Student: What surface does the binder cover on this target, the arginine--tRNA ligase of Vibrio ishigakensis?

The target sequence is: MNIRTLLIDKAIAAMTAAGLPADTNPAVTQSTRPQFGDYQINGAMGAAKKMKSNPRELAQKIIDNLDVSDIAEKTEIAGPGFINIHLKPEFLAQSVKAANSDAKLAVDSTHSHKPWWWITHHQTLLKKCT

The starting binder, an 89-residue minibinder, is: PSEAEQREINRRIIRIIKVFLEILDEPLMRLHELYDRFMERKERAERNGEATEEMRERDERILQIFYPPFGIIAGMKQILWDRIDELEQ

Backbone model:
């Protein structure tokens, strides 16, 4: 599961519901600083420039329509219109586990095998987080 | 190069890109700090009845100076994360 792709889809839906232009880039990025949350949705600044509008007001319209209550414990507007997404710990753990599986796959020799419990465990975690 | 060699090359490129992403977050944090201090000073002047029309016009010009650096950094981070996603495929 790619959390960035999920947030892009949710951000596009929220921006459409907020009346932003259809070609608005949601500009979803992963954060390296805890102050920014785990991800940021930054599309309000580009849209505000194009619409000649206040970017914090557009960010508020986006956040009002953003359906992330099942994956985020906190959302907030920072600065001129960045939307910080703080993921629920259990959902964040799924991202770390998926990344470790990909790294192990990339390091494995041609005949390495993934055990069945590994696949089943990932499916169980996703089920609990949904 | 072989598929295994290409994947190792891609992993090395991704590590470099992630260093740039960490570097970009430093000026972004600094911009947020400067913006927050500017906004607190502006808001305090309004609360205290000390804001003049000249100050409001100046403050609006300052806001227009703040917006482009924020947008540039956000755009660069977006491009770099798109590139990481491509390299991981």
């Amino acid at each position: 599961m790619n959390i960035r792709t999920l947030l892009i889809d949710k951000a596009i839906a929220a921006m459409t519901a907020a009346g932003l232009p259809a070609d608005t880039n949601p500009a979803v990025t992963q954060s390296t600083r805890p102050q920014f949350g785990d991800y940021q949705i930054n599309g309000a600044m580009g849209a505000a420039k194009k619409m000649k509008s206040n970017p914090r007001e557009l960010a508020q319209k986006i956040i009002d329509n953003l359906d992330v209550s099942d994956i985020a414990e906190k959302t907030e507007i920072a600065g001129p219109g960045f939307i910080n997404i703080h993921l629920k710990p259990e959902f964040l753990a799924q991202s770390v586990k998926a990344a470790n599986s990909d790294a192990k796959l990339a390091v494995d020799s041609t005949h390495s095998h993934k055990p069945w419990w590994w696949i089943t465990h990932h499916q169980t975690l996703l089920k609990k987080c949904t | 190069p072989s598929e295994a060699e290409q994947r190792e090359i891609n992993r090395r490129i991704i590590r470099i890109i992630k260093v740039f992403l960490e570097i970009l977050d430093e000026p972004l944090m600094r911009l947020h700090e400067l913006y927050d201090r500017f906004m607190e000073r502006k808001e305090r002047a309004e609360r205290n009845g000390e804001a003049t029309e000249e100050m409001r016009e100046r403050d609006e010009r300052i806001l227009q100076i703040f917006y482009p650096p924020f947008g540039i950094i956000a755009g660069m981070k977006q491009i770099l994360w798109d590139r990481i996603d491509e390299l991981e495929q």

Tutor: Two binder helices cover a hydrophobic patch made of the target's Phe36, Met45, Pro80 and Phe82, bordered by polar residues including Arg4, Thr29, Thr32 and Arg33. All structures and binding outcomes here are computed, not measured.

Student: The starting binder is our current lead. Does Asp25Thr raise, lower or preserve binding?

Tutor: It lowers predicted binding sharply. On the binder's first helix, Asp25 hydrogen-bonds to the backbone and side chain of the target's Thr32 and rests against Arg33 and Phe36. The mutant has no reliable placement, suggesting that threonine's hydroxyl cannot replace the carboxylate.

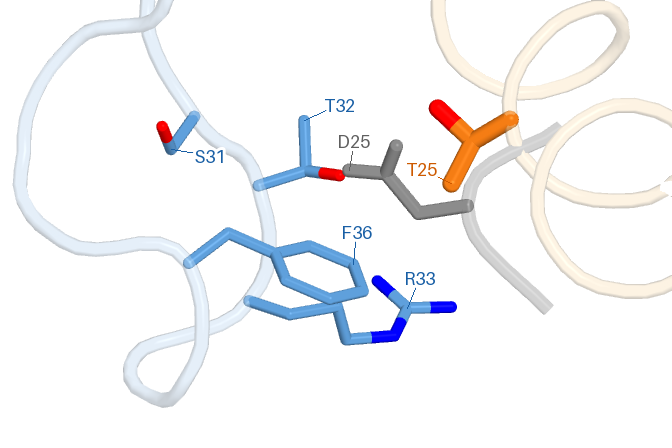
Asp25Thr beside the target's Thr32, Arg33 and Phe36, with the old side chain gray, the new one orange and target residues blue. The close-ups each come from a single predicted structure, whose polar contacts are dashed; the text goes by what most predictions agree on, which may be fewer bonds.

Student: Does Leu28Phe+His32Val outperform the current lead?

Tutor: No, it is predicted to underperform, and its position is uncertain. Both original residues contact the target's Phe36 and Phe82, and His32 also reaches Ala78. Phenylalanine may crowd this patch or valine leave a gap; the pair cannot tell us which.

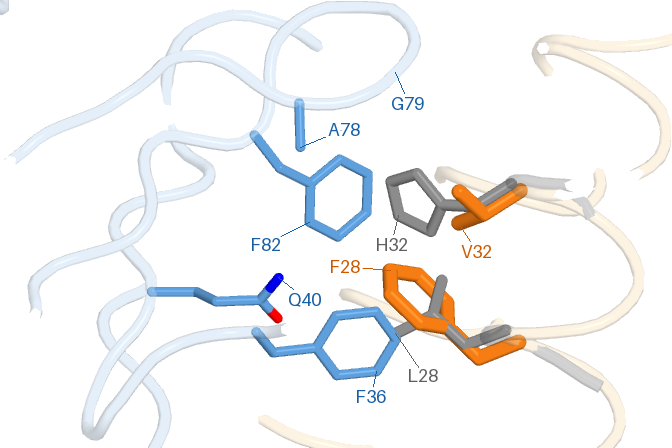
Leu28Phe+His32Val overlaid on the lead's pose, near the target's Phe36, Ala78 and Phe82.

Student: Does Tyr35Glu+Ala74Glu show enhanced affinity?

Tutor: No, predicted affinity is greatly diminished, with no dependable pose. The binder's Tyr35 lies against the target's Gly79 and Pro80, while Ala74, on the second helix, meets Asn42 and Phe82. Burying charge against these largely nonpolar surfaces is probably costly.

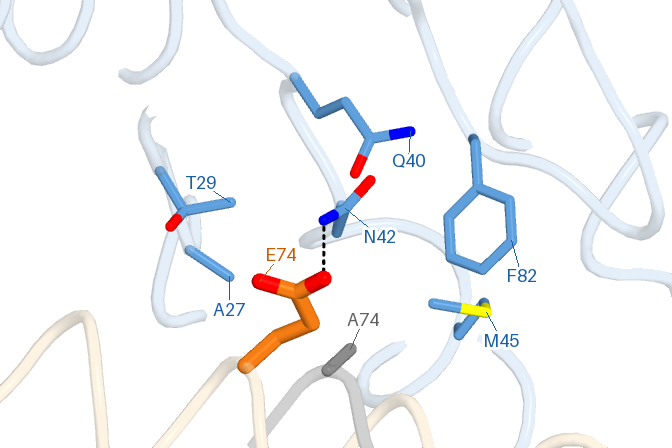
Ala74Glu near the target's Asn42, Met45 and Phe82.

Student: Is Asp25Ala+Lys77Ile a stronger binder?

Tutor: No, it is modelled as far weaker and cannot be placed reliably. Alanine cannot make Asp25's hydrogen bonds to the target's Thr32, which might suffice as an explanation, but Lys77, lying against the target's Thr29, changes too.

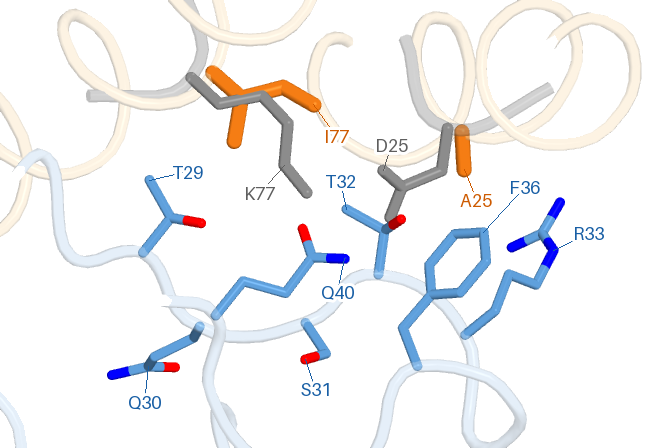
Asp25Ala+Lys77Ile with the target's Thr29, Thr32 and Arg33.

Student: Does Lys77Ile+Trp81Asn favour or disfavour binding?

Tutor: It strongly disfavours predicted binding, leaving the pose unresolved. The binder's Trp81 covers the target's Arg4, Thr29 and Gln30 and hydrogen-bonds to the Gln30 backbone. Asparagine is probably too small for that job, though Lys77Ile may contribute.

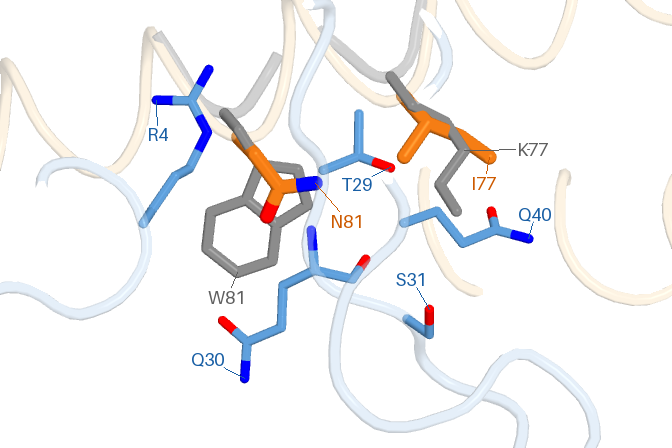
Lys77Ile+Trp81Asn overlaid on the lead's pose, near the target's Arg4, Thr29 and Gln30.

Student: Does Glu26Ser+Leu28Ile give better affinity than the current lead?

Tutor: No, poorer predicted affinity, without a trustworthy pose. Serine lacks the charge for Glu26's salt bridge to the target's Arg33. Isoleucine branches nearer the backbone than leucine and may fit Phe36 and Phe82 less well.

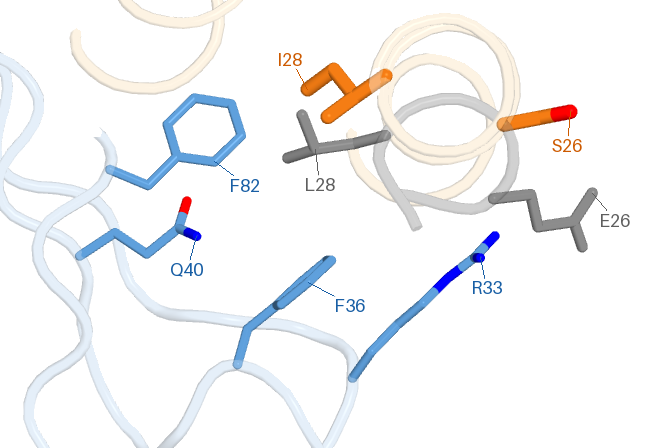
Glu26Ser+Leu28Ile beside the target's Arg33, Phe36 and Phe82.

Student: What does Leu28Gln+Ala74Asn do to binding?

Tutor: It lowers it in the prediction, and the placement is unclear. Both original side chains touch the target's Phe82. Polar amides there would presumably shed water without finding enough hydrogen-bond partners in return.

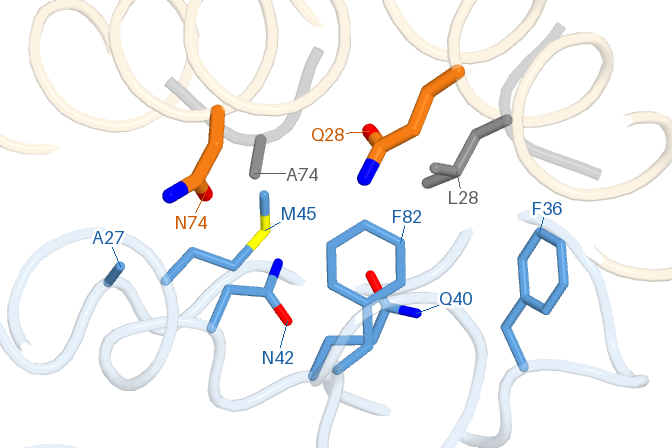
Leu28Gln+Ala74Asn near the target's Phe36, Asn42 and Phe82.

Student: Does Gly71Glu+Gln78Ile outperform the current lead?

Tutor: Yes, it is predicted to, and it becomes the current lead. Gly71 only grazes the target's Met45, whereas glutamate lies against it and forms a salt bridge with Lys49. Ile78 keeps glutamine's contact with the target's Ala27 and adds Thr29, while the binder's Ala74 loses touch with Asn42. Either mutation could supply the gain.

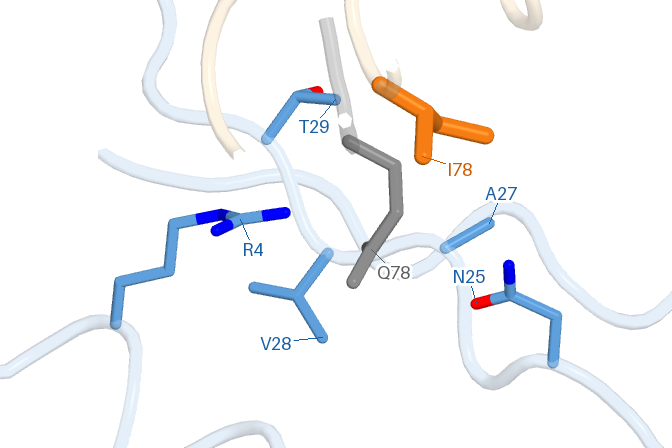
Gln78Ile beside the target's Asn25, Ala27 and Thr29.

Student: Does Asp25Asn+Tyr67Gln enhance affinity over that lead?

Tutor: No, computed affinity falls steeply, and no convincing pose emerges. Asparagine keeps aspartate's shape but loses its charge and swaps an acceptor for a donor, possibly upsetting the bonds to the target's Thr32. Glutamine also removes the ring that Tyr67 sets against the target's Met45, Pro55 and Pro80.

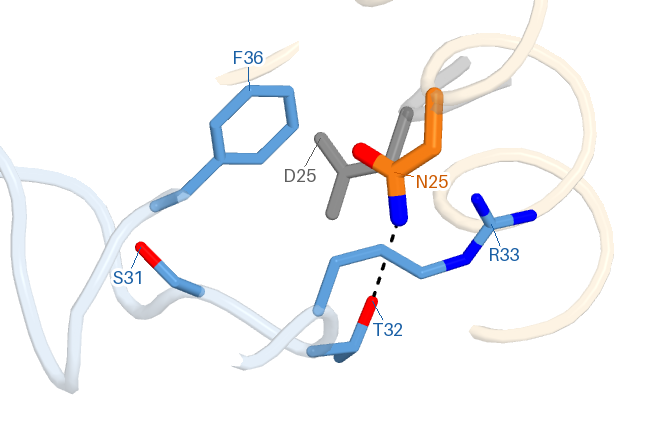
Asp25Asn beside the target's Thr32, Arg33 and Phe36.

Student: Is Glu22Asp+Asp25Pro a stronger binder?

Tutor: No, it is expected to be much weaker. The shorter Asp22 hardly reaches the target's Thr32. Pro25, which may also distort the helix, keeps only the Arg33 contact and loses the Thr32 hydrogen bonds. The binder shifts, and a new hydrogen bond from its Lys77 to the target's Gln40 evidently fails to compensate.

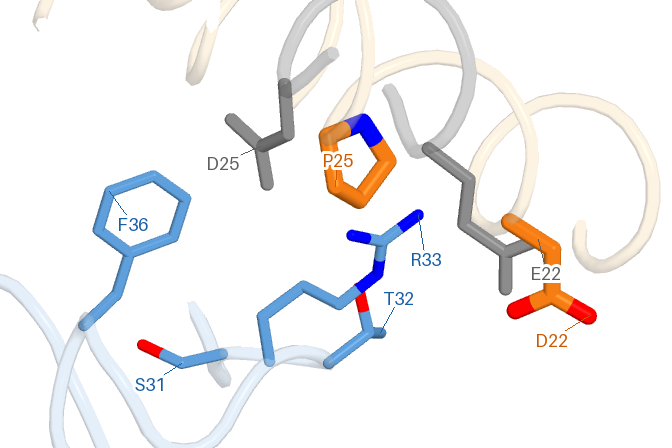
Glu22Asp+Asp25Pro near the target's Thr32, Arg33 and Phe36.

Student: Is binding favoured or disfavoured by Glu26Asp+Met29Leu?

Tutor: It is favoured in the prediction, so both mutations join the current lead. Asp26 preserves the salt bridge to the target's Arg33. Leu29 keeps methionine's contacts with Arg33 and Phe36 and adds Gln35. Less flexible side chains may cost less to hold in place, though their separate effects are unknown.

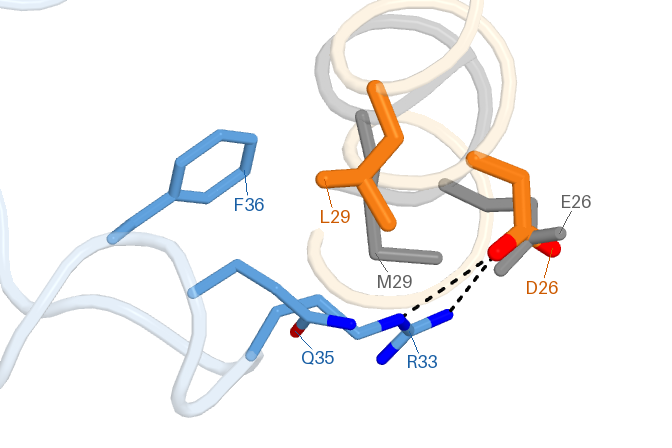
Glu26Asp+Met29Leu beside the target's Arg33, Gln35 and Phe36.

Student: Does Glu22Leu+Glu71Lys give better affinity?

Tutor: No, far poorer predicted affinity, with no settled placement. Lysine at binder position 71 would replace the salt bridge to the target's Lys49 with likely repulsion. Leucine may also disturb Glu22's contact with the target's Thr32 and its backbone hydrogen bond with Arg33.

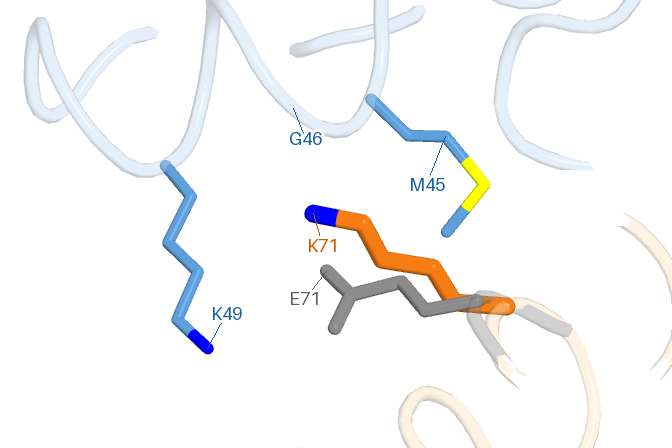
Glu71Lys overlaid on the lead's pose, near the target's Met45, Gly46 and Lys49.

Student: Does Lys77Leu+Glu86Leu raise, lower or preserve binding?

Tutor: It lowers modelled binding greatly. Leu77 settles against the target's Thr29, which lysine only brushes in this lead, and Leu86 loses glutamate's faint contact with the target's Trp118. Elsewhere, the binder's Glu22 and Leu29 lose their interactions with Arg33. These modest changes don't readily explain so large a drop.

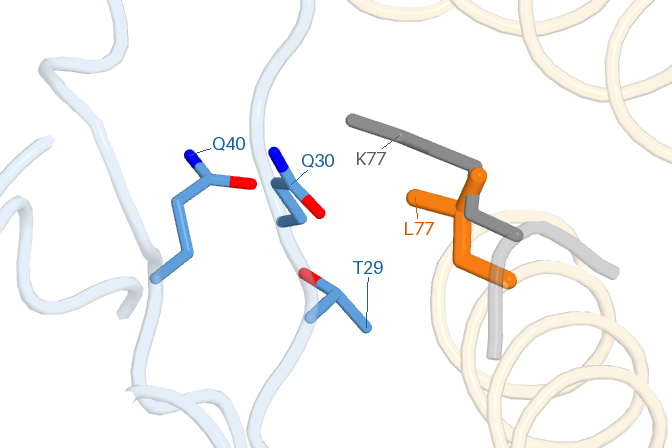
Lys77Leu beside the target's Thr29, Gln30 and Gln40.

Student: Does Glu22His+Leu28Ile outperform the current lead?

Tutor: No, it underperforms in the prediction. His22 only skims the target's Thr32 and Arg33, without Glu22's backbone hydrogen bond. Ile28 keeps Phe36 but loses Phe82, consistent with leucine fitting better. The binder's Asp25 also loses its bond to the Thr32 backbone.

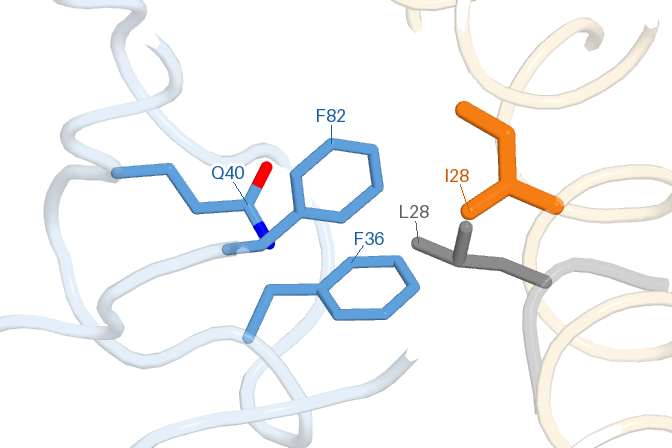
Leu28Ile near the target's Phe36, Gln40 and Phe82.

Student: Does Lys77Arg show enhanced affinity?

Tutor: No, predicted affinity is diminished. Arginine gains hydrogen bonds to the target's Thr29 and Gln30 backbone, but the binder shifts. Its Glu22 loses hold of Thr32 and Arg33, and Asp25 loses its bond to the Thr32 backbone. The new bonds apparently come at the expense of more valuable ones.

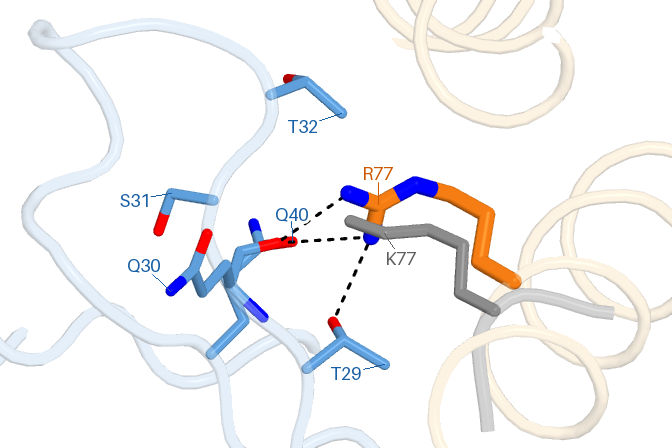
Lys77Arg with the target's Thr29, Gln30 and Thr32.

Student: Is Ile78Glu a stronger binder?

Tutor: Yes, it is predicted to be stronger and becomes the current lead. Glu78 gives up isoleucine's contact with the target's Thr29, keeps Ala27 and hydrogen-bonds to Asn25. The binder's Ala74 also regains Asn42. A side chain that reaches this polar partner seems to suit the site better than a hydrophobic one.

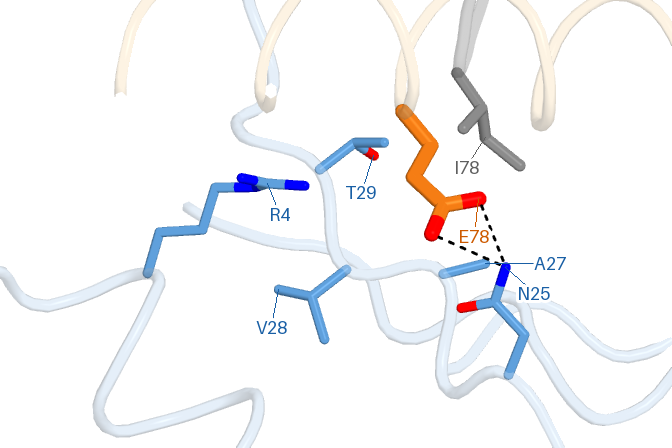
Ile78Glu beside the target's Asn25, Ala27 and Thr29.

Student: Which design is best overall?

Tutor: That one, with far better predicted binding than the start and a confidently modelled interface. It carries Glu26Asp+Met29Leu+Gly71Glu+Gln78Glu.

Its sequence is: PSEAEQREINRRIIRIIKVFLEILDDPLLRLHELYDRFMERKERAERNGEATEEMRERDERILQIFYPPFEIIAGMKEILWDRIDELEQ

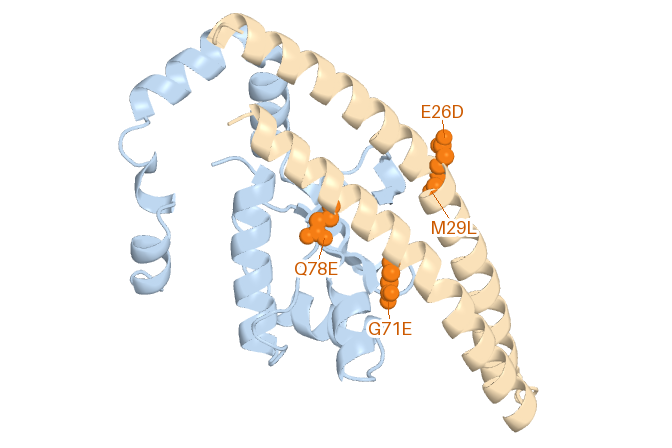
The final complex, with the target pale blue, the binder pale orange and side chains that differ from the start as orange spheres.

Student: So what does this target want from a binder?

Tutor: The predictions favour a close-fitting, largely nonpolar centre. The binder's Leu28, Leu29 and His32 cover the target's Phe36, while Tyr35, Tyr67, Phe70 and little Ala74 extend the cover across Pro80 and Phe82. Trp81 supplies a broad ring over Thr29 and Gln30.

Around that centre, they favour acidic binder residues: Glu22 and Asp25 at the target's Thr32, Asp26 at Arg33, Glu71 at Lys49, Glu78 at Asn25, and Asp82 and Asp85 at Arg4. Single mutations support the choices at 25 and 78, along with lysine over arginine at 77. The rest relies on paired mutations or, for Phe70, Asp82 and Asp85, on contacts alone.

They argue against replacing Asp25 or Leu28, shrinking Trp81, putting charge or amides against Phe82, facing Lys49 with a positive charge, and adding contacts that pull the binder away from the target's Thr32 and Arg33.